Client: The target is a HicB family antitoxin from a type II toxin-antitoxin system in Actinomycetota, possibly a single domain. The site spans strands, loops and a short helical stretch, and the binder is an antibody Fv.

Target sequence: MTSSKTYTAIYDYDTDDHAWNVRIKGVTGCQTYGRSLRQAQSRIREALALWLDVAPVDLSIRDQFPASLASVADDVARARTAAERAGAKAQQQMIEAVRALADLGLSRRDAAELLGLSHQRVHQLLEAS

Starting design: VH: QVQLVQSGAEVKKPGASVKVSCKASGYTLTEDDIHWVRQAPGQGLEWMGWILFDTGKTKYAQNFQDRVTMTRDTSISTAYMELSRLRSDDTAVYYCARIDGVKWEIKEKYWGQGTTVTVSS VL: DIVMSQSPSSLSASVGDRVTITCKSSQSLLQSEKIKVNLAWYQQKPGKSPKLLIYWVKRRLSGVPDRFSGSGSGTDFTLTISSLQPEDFATYYCQQFNIVSTFGQGTKLEIK

Consultant: All structures and binding effects here come from prediction, not from laboratory measurement. Numbering runs sequentially along each chain. Binder residues are marked heavy or light.

Client: What happens with light Ile35Gly? This CDR-L1 isoleucine rests against target Ala47 and Trp51.

Consultant: The mutant comes out ahead in the prediction and becomes the current lead. Glycine only grazes target Tyr33. Light Lys34 trades its salt bridge with target Glu46 for contact with Tyr33, while heavy Gly101 and Val102 gain backbone hydrogen bonds to target Arg23 and Gln64. A more flexible loop may let both chains settle differently.

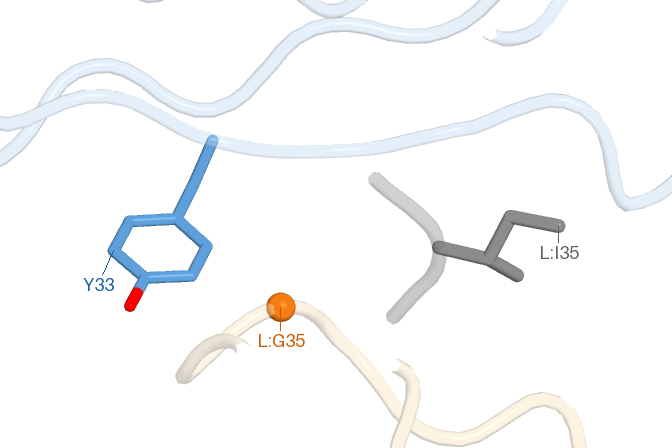
Light Ile35Gly near target Tyr33, with the old binder overlaid on the new pose, the old side chain gray, the new residue orange and the target blue. In every panel, a dashed line is a polar contact in that particular model; the description keeps to bonds found in a majority of the models.

Client: And heavy Leu52Tyr, where the CDR-H2 leucine touches target Val27?

Consultant: It falls far behind in the prediction, with no reliable placement on the target. The aromatic ring is probably too bulky for that space.

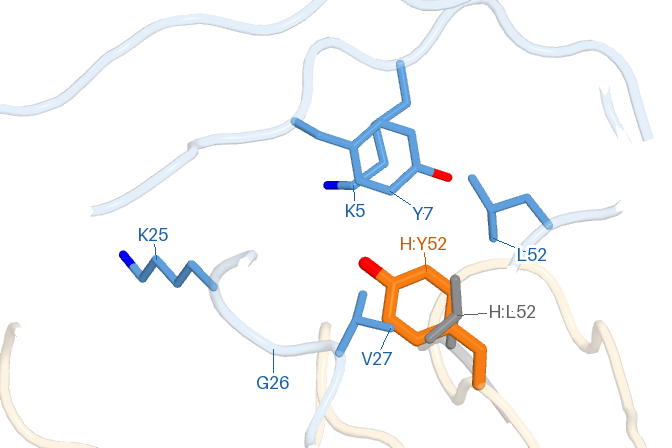
Heavy Leu52Tyr with target Lys25, Gly26 and Val27.

Client: Light Trp56, in CDR-L2, lies against target Arg23. How does Trp56Ser fare?

Consultant: It comes out behind. Serine just brushes target Gln31, and CDR-H3 loses backbone hydrogen bonds to target Arg23 and Gln64. The ring may help position the arginine for the heavy chain.

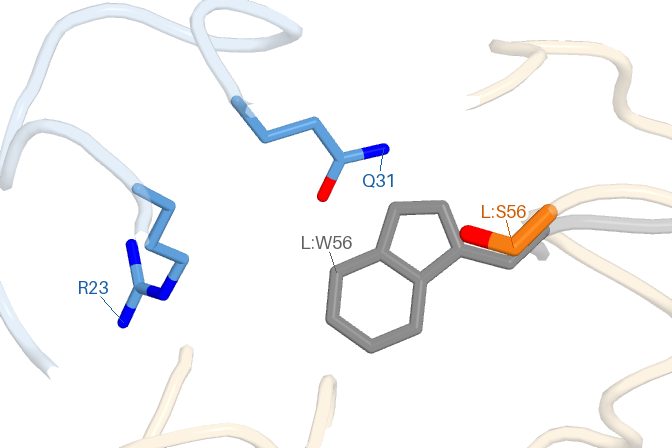
Light Trp56Ser with target Arg23 and Gln31.

Client: What about heavy Trp104Val in CDR-H3? The tryptophan covers target Asp12, Asn21, Val22 and Arg23, and its backbone hydrogen-bonds to Arg23.

Consultant: The prediction puts it far behind, without a dependable pose. Valine is likely too small to span these strands.

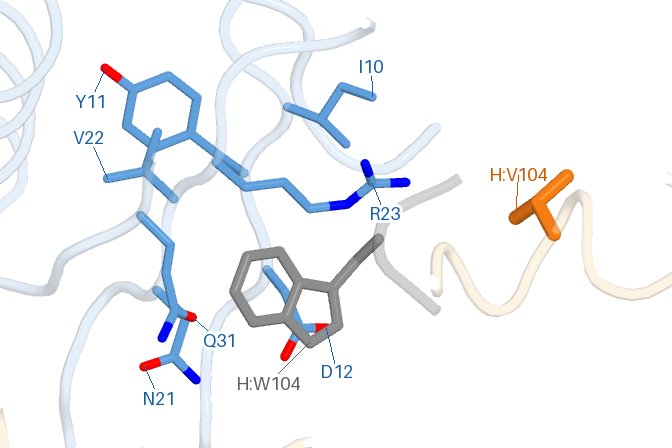
Heavy Trp104Val overlaid on the earlier pose, with target Asp12, Asn21, Val22 and Arg23.

Client: Back at the ring beside target Arg23, what does light Trp56Gln do?

Consultant: This mutant trails the current lead. Glutamine hydrogen-bonds to target Gln31, but the same CDR-H3 bonds vanish as with serine. A polar contact apparently cannot replace a flat ring against arginine.

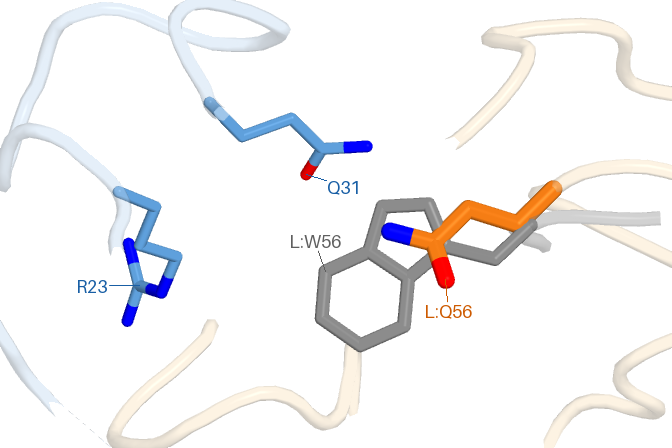
Light Trp56Gln with target Arg23 and Gln31.

Client: Heavy Asp33, in CDR-H1, lies along target Gly26, Val27 and Thr28. It pairs backbones with Gly26 and hydrogen-bonds to Thr28's backbone and side chain. What of Asp33Ala?

Consultant: It lands far behind, and its docking is uncertain. The likely cause is that a methyl group cannot accept hydrogen bonds from the target loop.

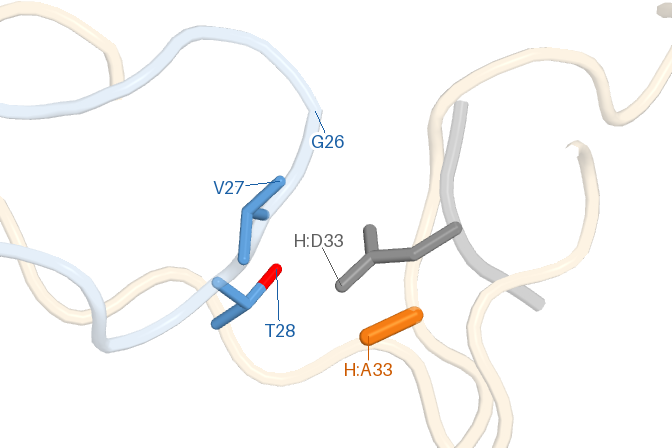
Heavy Asp33Ala with target Gly26, Val27 and Thr28.

Client: And light Glu33Ala? That CDR-L1 glutamate hardly reaches target Tyr33.

Consultant: It comes out about level, so the current lead stays. Alanine settles against Tyr33, while heavy Lys57 and Lys59 lose their salt bridges to target Asp53. Gain and loss may offset each other.

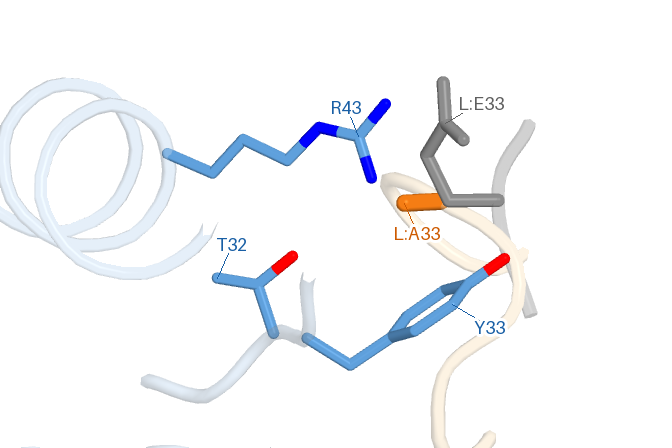
Light Glu33Ala with target Thr32, Tyr33 and Arg43.

Client: Heavy Glu31, in CDR-H1, touches target Lys25 and forms a salt bridge with it. How does Glu31Arg do?

Consultant: It drops far behind in the prediction, leaving no trustworthy pose. Reversing the charge probably turns attraction to the lysine into repulsion.

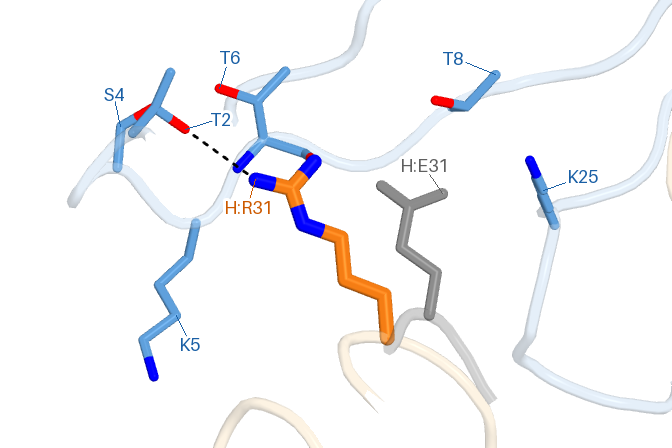
Heavy Glu31Arg with target Lys5 and Lys25.

Client: What about heavy Asp33Pro/light Lys36Gly? The aspartate holds the target's Gly26 to Thr28 loop, and the CDR-L1 lysine's backbone bonds to target Gln31.

Consultant: The pair comes out far behind and cannot be placed with confidence. Losing the aspartate could suffice, given the alanine mutant, but these edits' effects cannot be separated.

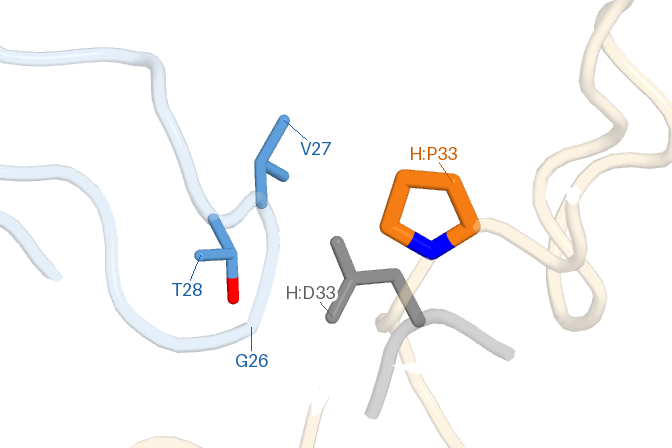
Heavy Asp33Pro with target Gly26, Val27 and Thr28.

Client: And heavy Glu31Ile/Lys59Arg? The glutamate pairs with target Lys25, and the CDR-H2 lysine with target Asp53.

Consultant: That mutant finishes behind. Isoleucine finds no lasting contact, and arginine instead hydrogen-bonds to the backbone of target Leu50. Light Lys36 gains a salt bridge to target Asp14, which seemingly fails to make up for the lost charge pairs. Neither edit can be blamed alone.

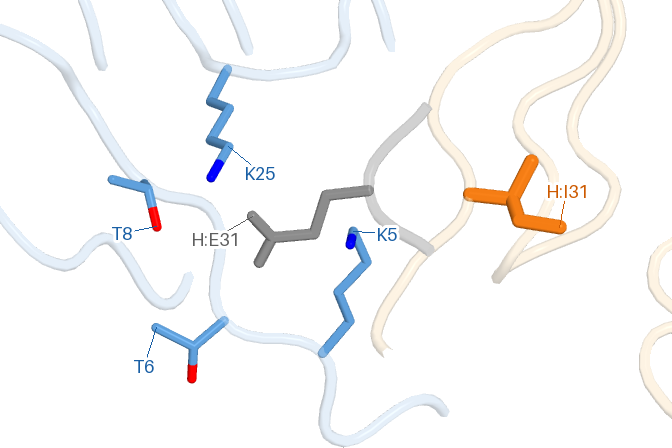
Heavy Glu31Ile with target Lys5 and Lys25.

Client: Heavy Asp32, in CDR-H1, only skims target Gly26. What does Asp32Arg do?

Consultant: It comes out behind in the prediction. Arginine skims Gly26 too. Elsewhere, light Trp56 gains a hydrogen bond to target Gln31, and heavy Val102 and Trp104 lose backbone bonds. The local contacts do not explain the result.

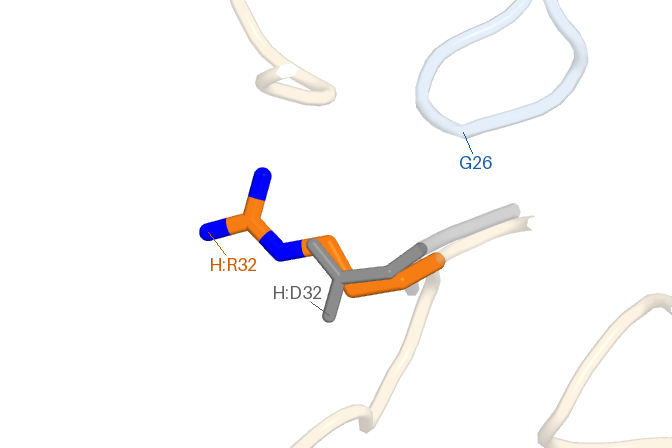
Heavy Asp32Arg with target Gly26.

Client: How about heavy Trp104Arg, replacing the ring over target Asp12 and Asn21 to Arg23?

Consultant: It ends far behind, with no convincing pose. Since neither valine nor the long arginine substitutes, this patch seems to need a broad aromatic face.

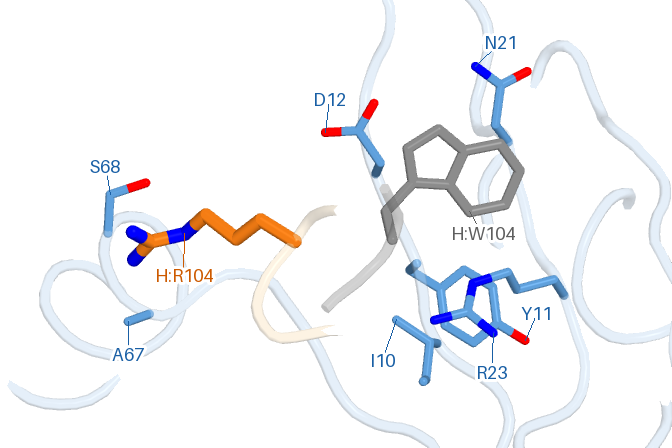
Heavy Trp104Arg with target Asp12, Asn21 and Arg23.

Client: And heavy Asp33Gly, at the aspartate bonded to target Gly26 and Thr28?

Consultant: The prediction leaves it far behind, its placement unresolved. Alanine, proline and glycine differ greatly in flexibility but all lack the carboxylate, which suggests that group is what matters.

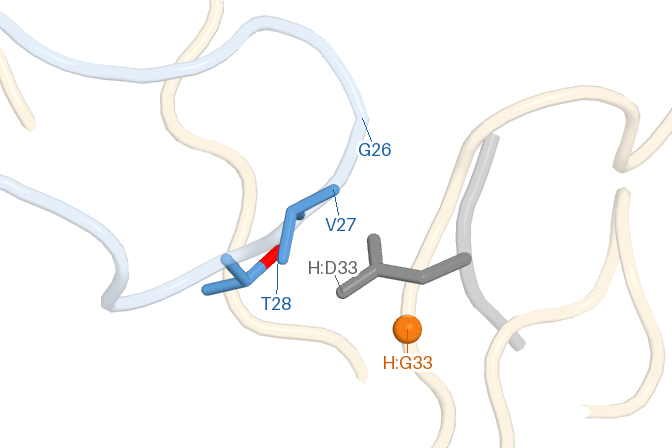
Heavy Asp33Gly with target Gly26, Val27 and Thr28.

Client: Heavy Lys57, in CDR-H2, leans on target Leu52 and pairs with target Asp53. What about Lys57Leu?

Consultant: It falls behind. Leucine keeps the Leu52 contact but cannot form the salt bridge, and light Lys34 loses contact with target Tyr33. The missing charge may matter, although light Glu33Ala loses that bridge and stays level.

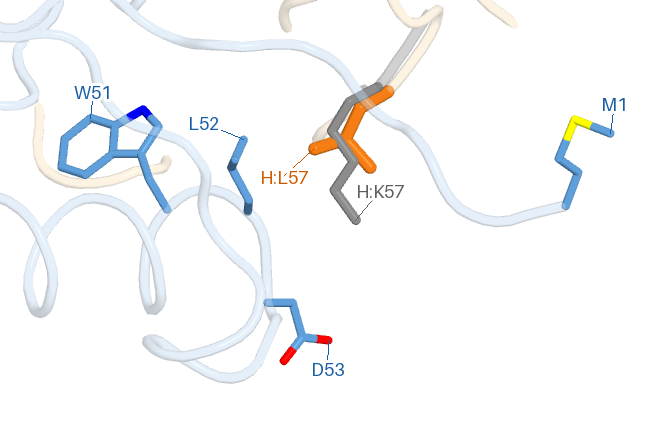
Heavy Lys57Leu with target Leu52 and Asp53.

Client: What does heavy Gly101Ile do? This CDR-H3 glycine bonds through its backbone to target Arg23.

Consultant: It comes out ahead and becomes the current lead. Isoleucine lies against Arg23 in place of that bond, and light Trp56 hydrogen-bonds to target Gln31. The added packing plausibly outweighs the losses, which include backbone bonds to target Gly26 and Gln64.

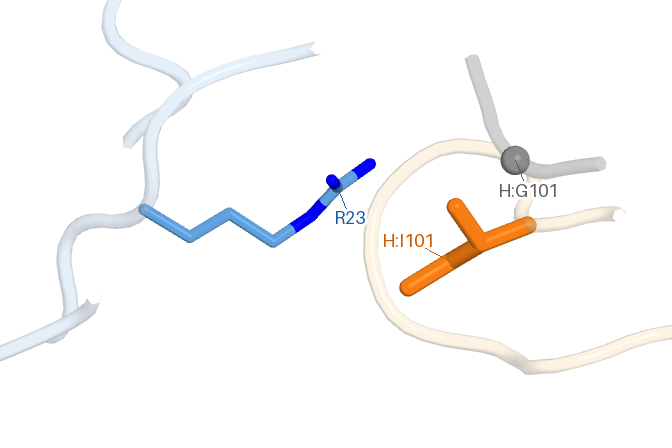
Heavy Gly101Ile with target Arg23.

Client: And heavy Thr55Trp/light Arg59Thr? The CDR-H2 threonine touches target Lys5, while the CDR-L2 arginine has no consistent target contact.

Consultant: This mutant moves ahead in the prediction, and both edits join the current lead. Tryptophan reaches target Met1, Ser3 and Leu52, while light Thr59 has no stable partner. Light Trp56 loses its bond to target Gln31, and light Phe97 its contact with target Trp51. The new ring's wider coverage is a plausible reason for the gain, but neither edit appears alone.

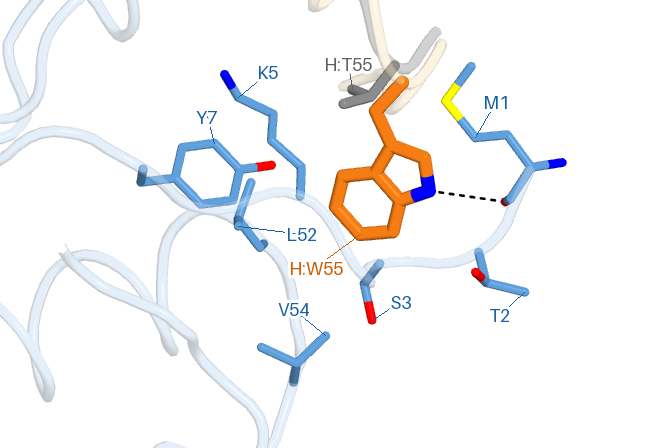
Heavy Thr55Trp with target Met1, Ser3, Lys5 and Leu52.

Client: What about light Asn98Trp? That CDR-L3 asparagine only grazes target Trp51.

Consultant: It comes out behind the current lead. The ring brushes target Gly29, Gln31, Ala47 and Trp51, and light Trp56 gains contact with Gln31. Perhaps the extra bulk finds no snug fit.

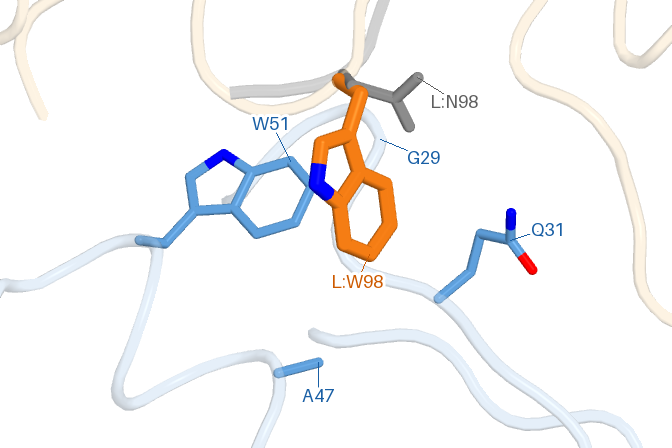
Light Asn98Trp with target Gly29, Gln31, Ala47 and Trp51.

Client: Which design is best overall?

Consultant: The one carrying heavy Thr55Trp/Gly101Ile and light Ile35Gly/Arg59Thr. It comes out far ahead of the start, with a confidently predicted interface.

Final design: VH: QVQLVQSGAEVKKPGASVKVSCKASGYTLTEDDIHWVRQAPGQGLEWMGWILFDWGKTKYAQNFQDRVTMTRDTSISTAYMELSRLRSDDTAVYYCARIDIVKWEIKEKYWGQGTTVTVSS VL: DIVMSQSPSSLSASVGDRVTITCKSSQSLLQSEKGKVNLAWYQQKPGKSPKLLIYWVKTRLSGVPDRFSGSGSGTDFTLTISSLQPEDFATYYCQQFNIVSTFGQGTKLEIK

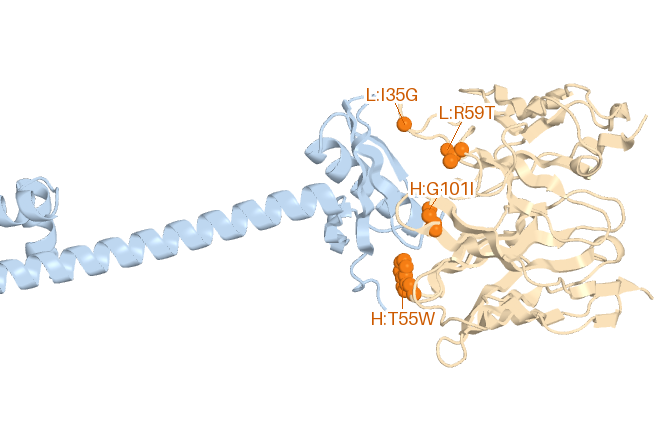
The final complex, with the target pale blue, the binder pale orange and side chains that differ from the start as orange spheres.

Client: So what does this target want from a binder?

Consultant: The predictions favor a heavy chain core of Asp33 hydrogen-bonding to target Thr28, aromatic Trp104 across the strands, Leu52 against target Val27, and acidic Glu31 facing target Lys5 and Lys25. Around it, they favor heavy Ile101 against target Arg23, heavy Lys57 near target Asp53, and possibly heavy Trp55 by the target's N-terminus.

On the light chain, they prefer glycine at 35 and tryptophan at 56, though that ring is not a steady contact in the final design. They disfavor arginine at heavy 31, 32 or 104, large rings at heavy 52 or light 98, and removing either the carboxylate of heavy Asp33 or the ring of heavy Trp104.